The target was the KEOPS complex Pcc1-like subunit from Haloferacales.

Target sequence: MAVHPCHRATDVALRLAVPRDAAGDLHAGIRATIAGRDGVDVETVDVVALRPRLNDLTVTVDASIRLAPGVEVDDLSETVGIHEARPR

Starting minibinder sequence: NEEEEEEEYEELIEILMIMLEELIKIIRKLKSNGNLKKSIREALDFIEDGAETLLKGLKFAKKNGIKIDPEEFLESINEMKDLVAKLKSQ

Predicted structure:
């Protein structure tokens, strides 16, 4: 993804559901989930925890992202698959 | 000591992965029955997908040095086993 001068770099902590259709690449699936919202570019992802929930898997991620003007970290929790988002 | 704890942890992770692999094999064998009710087949599909997801997660965690809680994973695996046993009895 090209660097956008108007986007701002932000470090976030995320809790999100593992995409079941990640095509065998968990890391790529996580990046796609975070970038599912317009105005969010993912620079780095560091998976720090995996926890099972019943018959499912949740991940905790430290990510460095770039946000378009008007997009806030709190907005990320509205993205399908993201349960929680906060600045770190 | 930390070396013994790390070896015990790694052994636990391997055991969890083996348990998931065996559970997946059991589910696939049950699904090979062409006369299963649709609802039972769908429930087994759901559990199989979950087991495969947990197995992928454990392999990812091992490869990348990410610590997991083995007791949480064991609890989830045992819950899946119990569900499969109930479905098998139907």
């Amino acid at each position: 993804m090209a660097v956008h001068p108007c986007h701002r770099a932000t470090d976030v902590a995320l809790r999100l559901a593992v995409p079941r259709d990640a095509a065998g690449d968990l890391h790529a699936g996580i990046r796609a989930t975070i970038a599912g919202r317009d105005g969010v570019d993912v620079e780095t992802v560091d998976v720090v925890a995996l926890r099972p929930r019943l018959n499912d898997l949740t991940v905790t991620v430290d990510a460095s992202i770039r946000l378009a003007p008007g997009v806030e970290v709190d907005d990320l929790s509205e993205t399908v698959g993201i349960h929680e988002a906060r600045p770190r | 000591n930390e070396e013994e704890e790390e070896e015990e942890y790694e052994e636990l992770i391997e055991i969890l992965m083996i348990m998931l692999e065996e559970l997946i094999k059991i589910i696939r064998k049950l699904k090979s029955n062409g006369n299963l009710k649709k609802s039972i087949r769908e429930a087994l599909d759901f559990i199989e997908d979950g087991a495969e997801t947990l197995l992928k997660g454990l392999k990812f965690a091992k490869k990348n040095g990410i610590k997991i809680d083995p007791e949480e994973f064991l609890e989830s695996i045992n819950e899946m086993k119990d569900l499969v046993a109930k479905l098998k009895s139907q």

All structures and changes in binding described here were computed, not measured.

The first variant carried S76T, which, per the model, probably did not alter affinity for the target. In the binder's third helix, Ser76 rested against the target's Pro52, and threonine did the same with its extra methyl group. A backbone hydrogen bond to target Asn55 moved from binder Phe46 to Gly50, among other shifts. The starting design remained the parent sequence, the best design so far and the basis for the next variant.

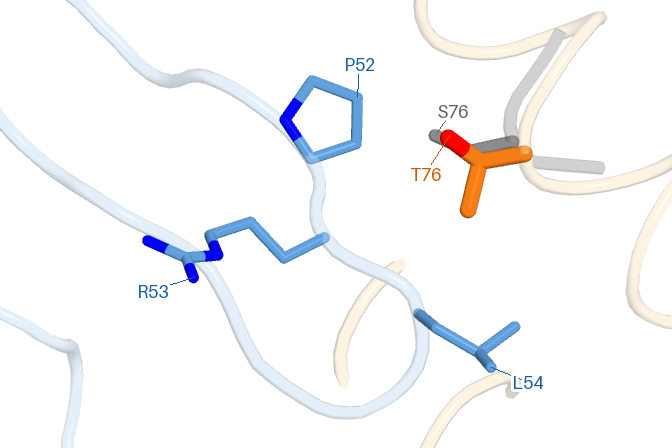
S76T beside target Pro52, Arg53 and Leu54, with the old side chain in gray, the new one in orange and target residues in blue. These views use one predicted model apiece and draw its polar contacts as dashes; only those that persist from model to model count as bonds in the text.

Bearing the E72A mutation, the binder was predicted to bind less strongly. Glu72, also in the third helix, had formed a salt bridge with target Arg51 while touching target Pro52. Alanine kept the proline contact but had no charge to offer the arginine, a likely reason for the decline.

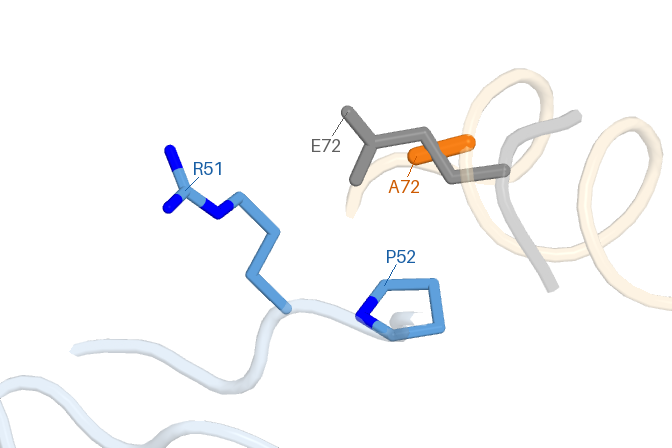
E72A with target Arg51 and Pro52.

For I47T+M80L, the prediction was a setback. Ile47 in the binder's second helix had grazed target Asn55, whereas threonine made no steady contact. In the third helix, Leu80 leaned on target Leu54 where methionine had met Asn55, and binder Phe46 lost its backbone hydrogen bond. This variant alone could not show which mutation was responsible, and neither was kept.

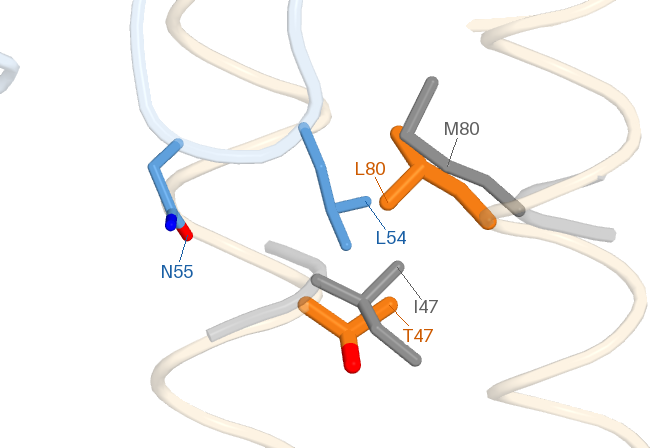
I47T+M80L near target Leu54 and Asn55.

If the binder acquired E72K, the complex was expected to be less stable. Lysine still reached target Pro52, but the salt bridge to target Arg51 was gone. Since a long side chain did not stand in for glutamate, the negative charge appeared to be what mattered.

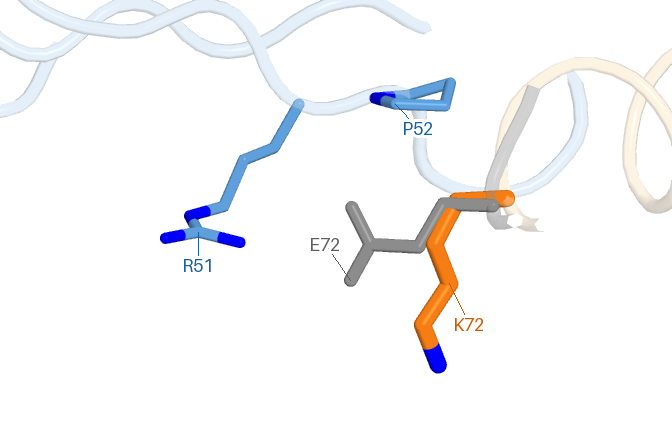
E72K alongside target Arg51 and Pro52.

According to the model, E72R probably lowered affinity. Where Glu72 had paired with target Arg51, there was now a second arginine, and the binder could not be placed with confidence. Repulsion between like charges was a plausible cause, in keeping with the alanine and lysine results. The parent sequence retained Glu72.

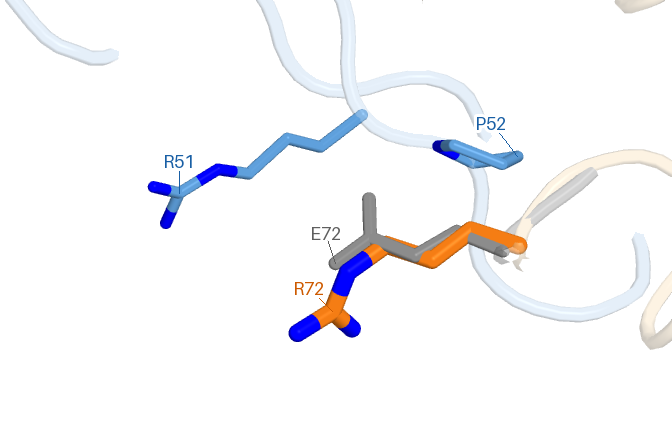
E72R shown with target Arg51 and Pro52.

With F73V, the binder was predicted to bind far less strongly. From the third helix, Phe73 had laid its ring against target Pro52 and Leu57. The variant gave no reliable binding geometry, so its contacts could not be read, but the much shorter valine probably left this nonpolar patch poorly covered.

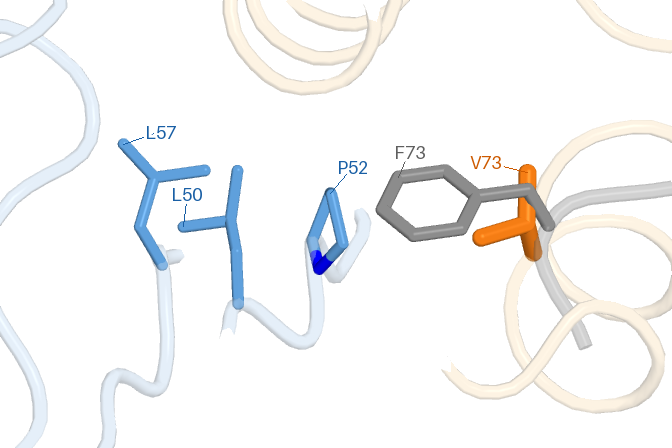
F73V with target Leu50, Pro52 and Leu57.

The computed result for G57V was a large setback. Gly57, in the binder's second helix, had lain just within reach of target Leu50 and Leu57, and with valine the model found no convincing arrangement of the complex. Having no side chain, glycine lets a helix approach another surface closely, and a branched residue may simply not have fitted.

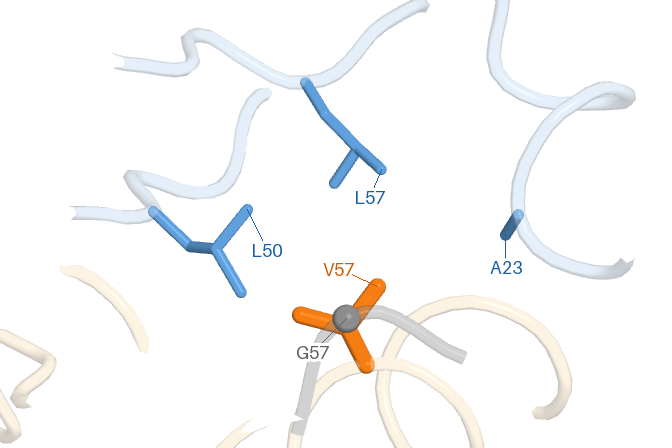
G57V among target Ala23, Leu50 and Leu57.

On acquiring A61F+E72D, the binder was expected to form a much less stable complex. Its second-helix Ala61 had lightly touched target Leu50, and its Glu72 had paired with target Arg51. How the variant docked was uncertain. The large ring may have crowded the interface, or the shorter aspartate may have reached the arginine poorly, but the two effects could not be separated.

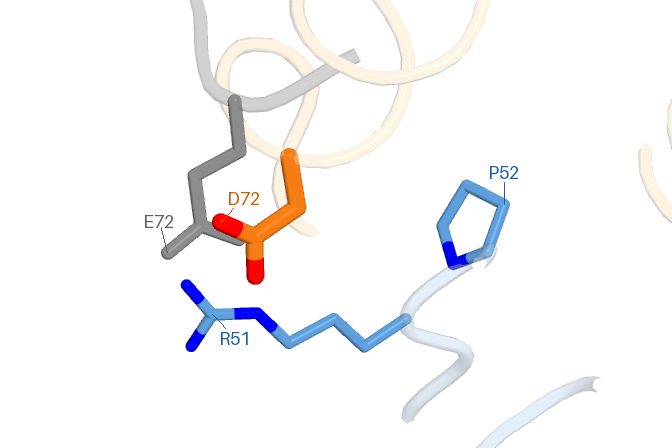
E72D next to target Arg51 and Pro52.

Per the model, G57P+F60M probably lowered affinity sharply, and no dependable pose emerged. Proline tends to disrupt helices, and here it also added bulk at the close approach to target Leu50 and Leu57. Methionine replaced binder Phe60, whose ring had contacted target Leu26, His27 and Val47. Either mutation could have done the damage, and the parent sequence stayed as it was.

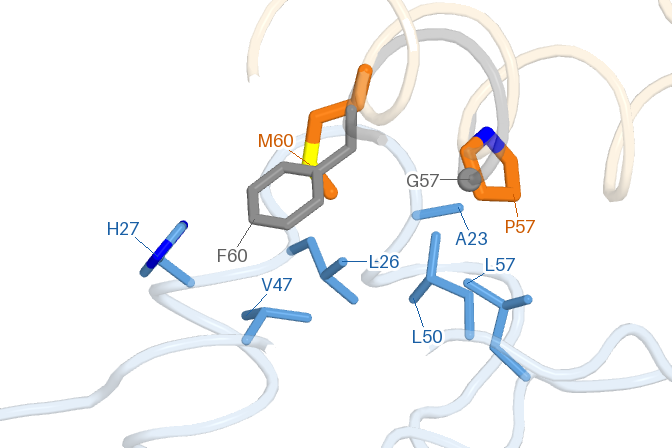
G57P+F60M with target Leu26, His27, Val47, Leu50 and Leu57.

Carrying M80L alone, the binder was predicted to bind with about unchanged strength. Leucine only brushed target Leu54 and Asn55, where methionine had packed against Asn55. As in I47T+M80L, binder Phe46 lost its backbone hydrogen bond and binder Ile66 its contact with target Leu50, so these losses seemed tolerable. That pointed to I47T, alone or in combination, as the earlier liability. M80L was not adopted.

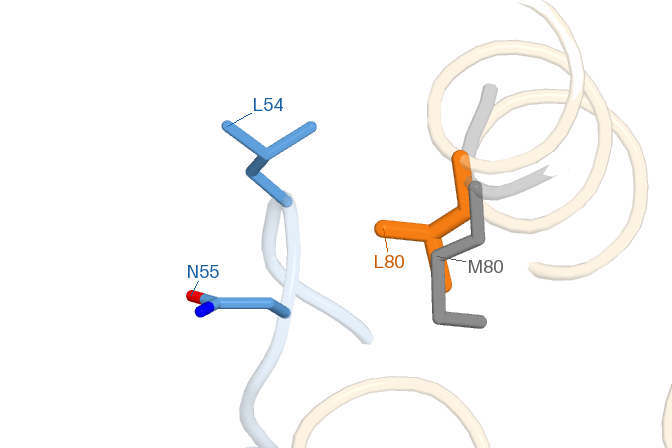
M80L beside target Leu54 and Asn55.

For A61M, the modelled outcome was a major setback. Binder Ala61 had made only glancing contact with target Leu50, yet methionine left the binder without a well-defined position. Together with the variant containing A61F, this suggested a shortage of space. A residue that makes little contact can still matter by being small.

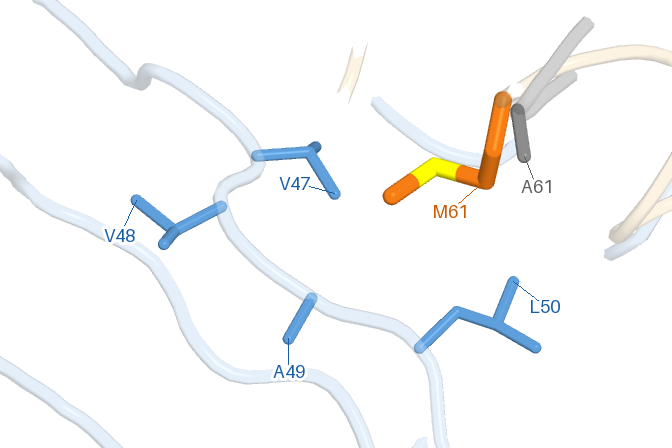
A61M with target Val47, Val48, Ala49 and Leu50.

With T53D+L54F in the binder's second helix, the complex was expected to be less stable. Binder Thr53 had sat against target Val18 and Leu57. Aspartate exchanged those contacts for a salt bridge to target Arg20, but also lay near the negatively charged target Asp56. Binder Phe54 kept leucine's contact with target Pro52 and added Asp56 and Leu57. Repulsion and lost nonpolar packing may have outweighed these gains, although the larger ring could also have been at fault.

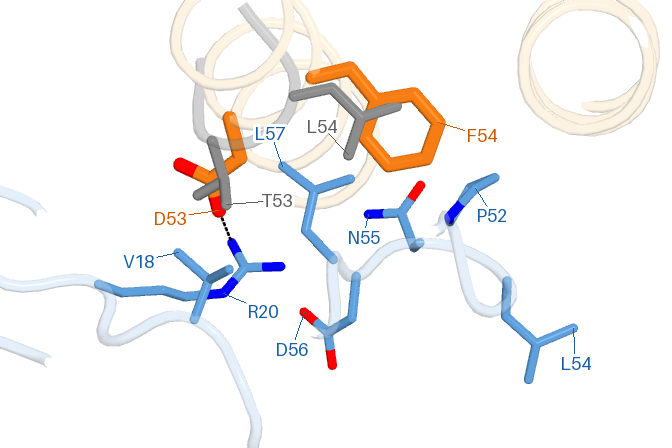
T53D+L54F among target Val18, Arg20, Pro52, Asp56 and Leu57.

The model indicated that F46D probably boosted affinity. Phe46, in the second helix, had rested on target Asn55 and made a backbone hydrogen bond to it. Aspartate instead formed a salt bridge with target Arg20, and the charge pair was apparently worth more here than the ring's contact with a polar residue. This variant became the parent sequence.

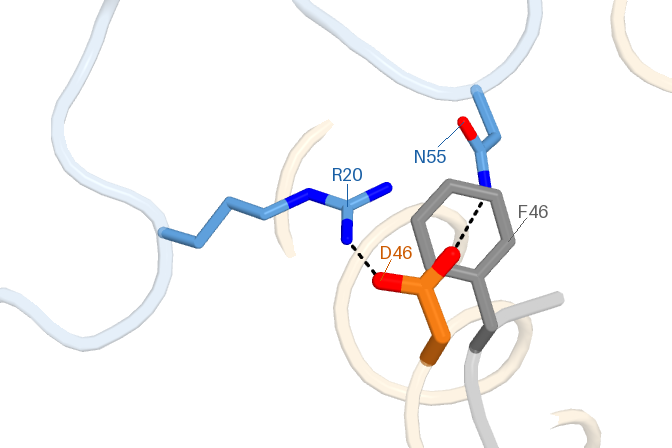
F46D with target Arg20 and Asn55.

Bearing T53L as well, the binder was predicted to bind more strongly. Leucine preserved threonine's contacts with target Val18 and Leu57 and extended to target Asp56. Elsewhere, binder Asp46 gained a backbone hydrogen bond to target Asn55, and binder Lys56 met target Leu26. A larger nonpolar side chain probably suited the valine and leucine while avoiding the like-charge encounter seen with aspartate. T53L joined F46D in the parent sequence.

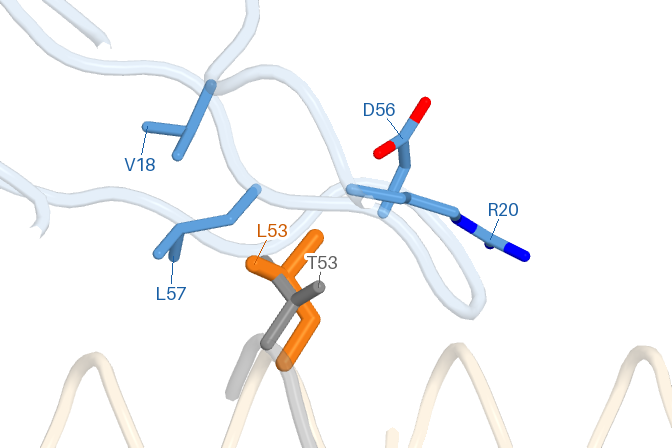
T53L beside target Val18, Arg20, Asp56 and Leu57.

For I47R+G50Q, both in the second helix, the prediction was an improvement. Binder Gly50 had scarcely reached target Arg20 and Asn55. Glutamine hydrogen-bonded to Arg20 and to the backbone of target Arg53 and Asp56, and lay along the target loop from Leu54 to Asp56. Its amide can both donate and accept hydrogen bonds, which suits a loop with free backbone groups.

Binder Arg47 replaced isoleucine's faint contact with hydrogen bonds to target Asn55 and the backbone of target Leu54. The new bonds seemed to outweigh its closeness to the like-charged target Arg20, the loss of binder Asp46's hydrogen bonds to Asn55, and binder Phe73's withdrawal from target Leu57. Neither mutation could be credited alone, and both entered the parent sequence.

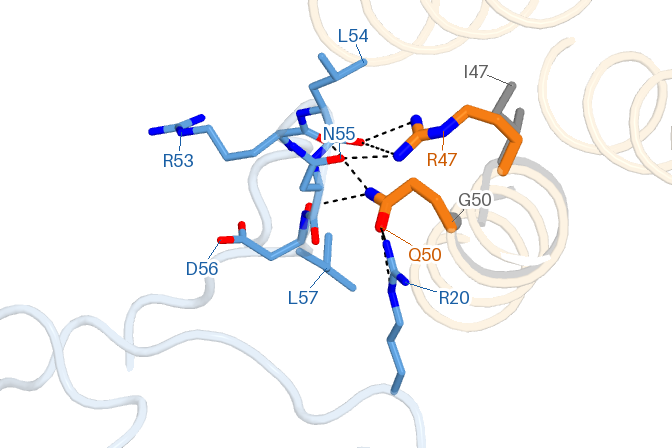
I47R+G50Q with target Arg20 and the stretch from Arg53 to Leu57.

If this binder acquired D49H+F73L, the complex was expected to lose stability. Its second-helix Asp49 had lain against target Arg20, which histidine hardly reached. Leu73 still met target Pro52, but binder Leu53 lost touch with target Val18 and Asp56. Despite some new contacts elsewhere, removing either an acid near the arginine or an aromatic ring may have been costly. The pair was not kept.

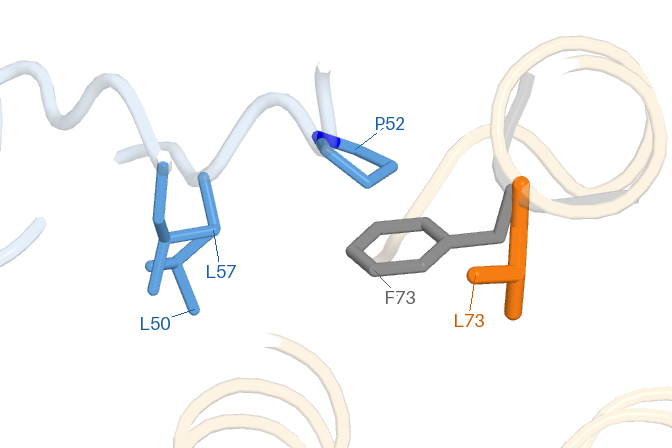
F73L near target Leu50, Pro52 and Leu57.

Per the model, Q50E+E79A probably reduced affinity. Binder Glu50 made a salt bridge with target Arg20 but lacked glutamine's hydrogen bonds to the loop backbone, and those from binder Arg47 vanished too. In the third helix, alanine gave up Glu79's marginal contact with target Leu54. Because charged glutamate cannot donate hydrogen bonds, disruption of that network was the likelier cause, though E79A could not be excluded. The parent sequence was unchanged.

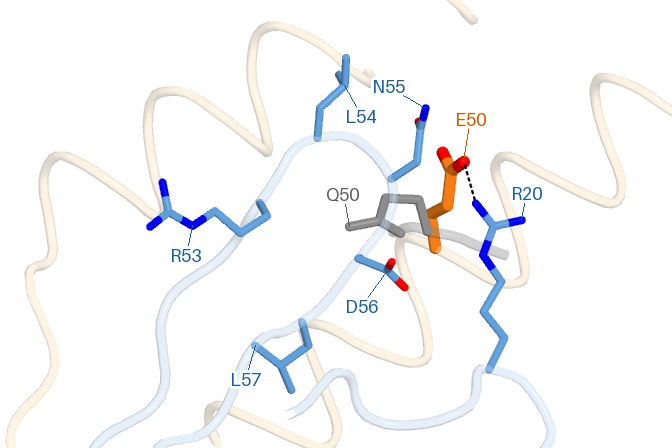
Q50E with target Arg20 and residues Arg53 through Leu57.

With F73Y, the binder was predicted to bind about as strongly as the parent sequence. Tyrosine covered target Pro52 as phenylalanine had, and a new hydrogen bond from binder Ser76 to the backbone of target Arg53 brought no evident benefit. Set beside the valine and leucine variants, this suggested that the position preferred an aromatic ring. Phe73 was retained.

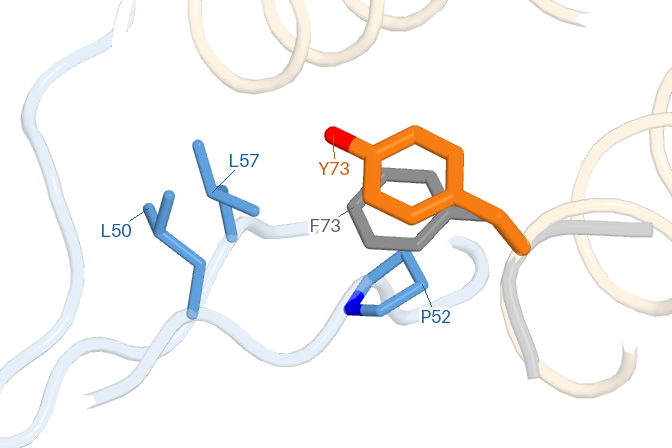
F73Y alongside target Leu50, Pro52 and Leu57.

The best design overall carried F46D+I47R+G50Q+T53L. It was predicted to bind far better than the starting design, with a confidently modelled interface.

Final sequence: NEEEEEEEYEELIEILMIMLEELIKIIRKLKSNGNLKKSIREALDDREDQAELLLKGLKFAKKNGIKIDPEEFLESINEMKDLVAKLKSQ

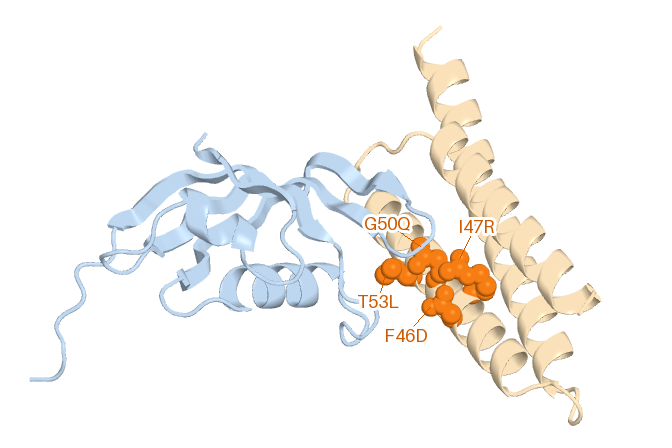
The whole final complex, with the target in pale blue, the binder in pale orange and the side chains of F46D+I47R+G50Q+T53L as orange spheres.

The predictions favored a binder whose second helix met target Arg20 and the Arg53 to Asp56 loop with polar side chains. That meant acidic Asp46 and Asp49 beside the arginine, and Arg47 with Gln50 hydrogen-bonding to the loop. Further along, they favored nonpolar packing: binder Leu53 and Leu54 over target Val18, Pro52 and Leu57, binder Phe60 against target Leu26, His27 and Val47, and the binder's loop residues Ile66 and Ile68 on target Leu50. Several of these were never varied alone, so their roles rested mainly on modelled contacts. In the third helix, the preference was for Glu72 opposite target Arg51 and an aromatic residue at position 73 over target Pro52, while positions 76 and 80 tolerated conservative mutations.

The predictions argued against bulk at binder positions 57 and 61, loss of the negative charge at 72, and a small side chain at 73. Nor did they reward every salt bridge to target Arg20: an acid helped at binder position 46, whereas variants with acids at 50 or 53 gave up hydrogen bonds or nonpolar packing and were expected to bind less well.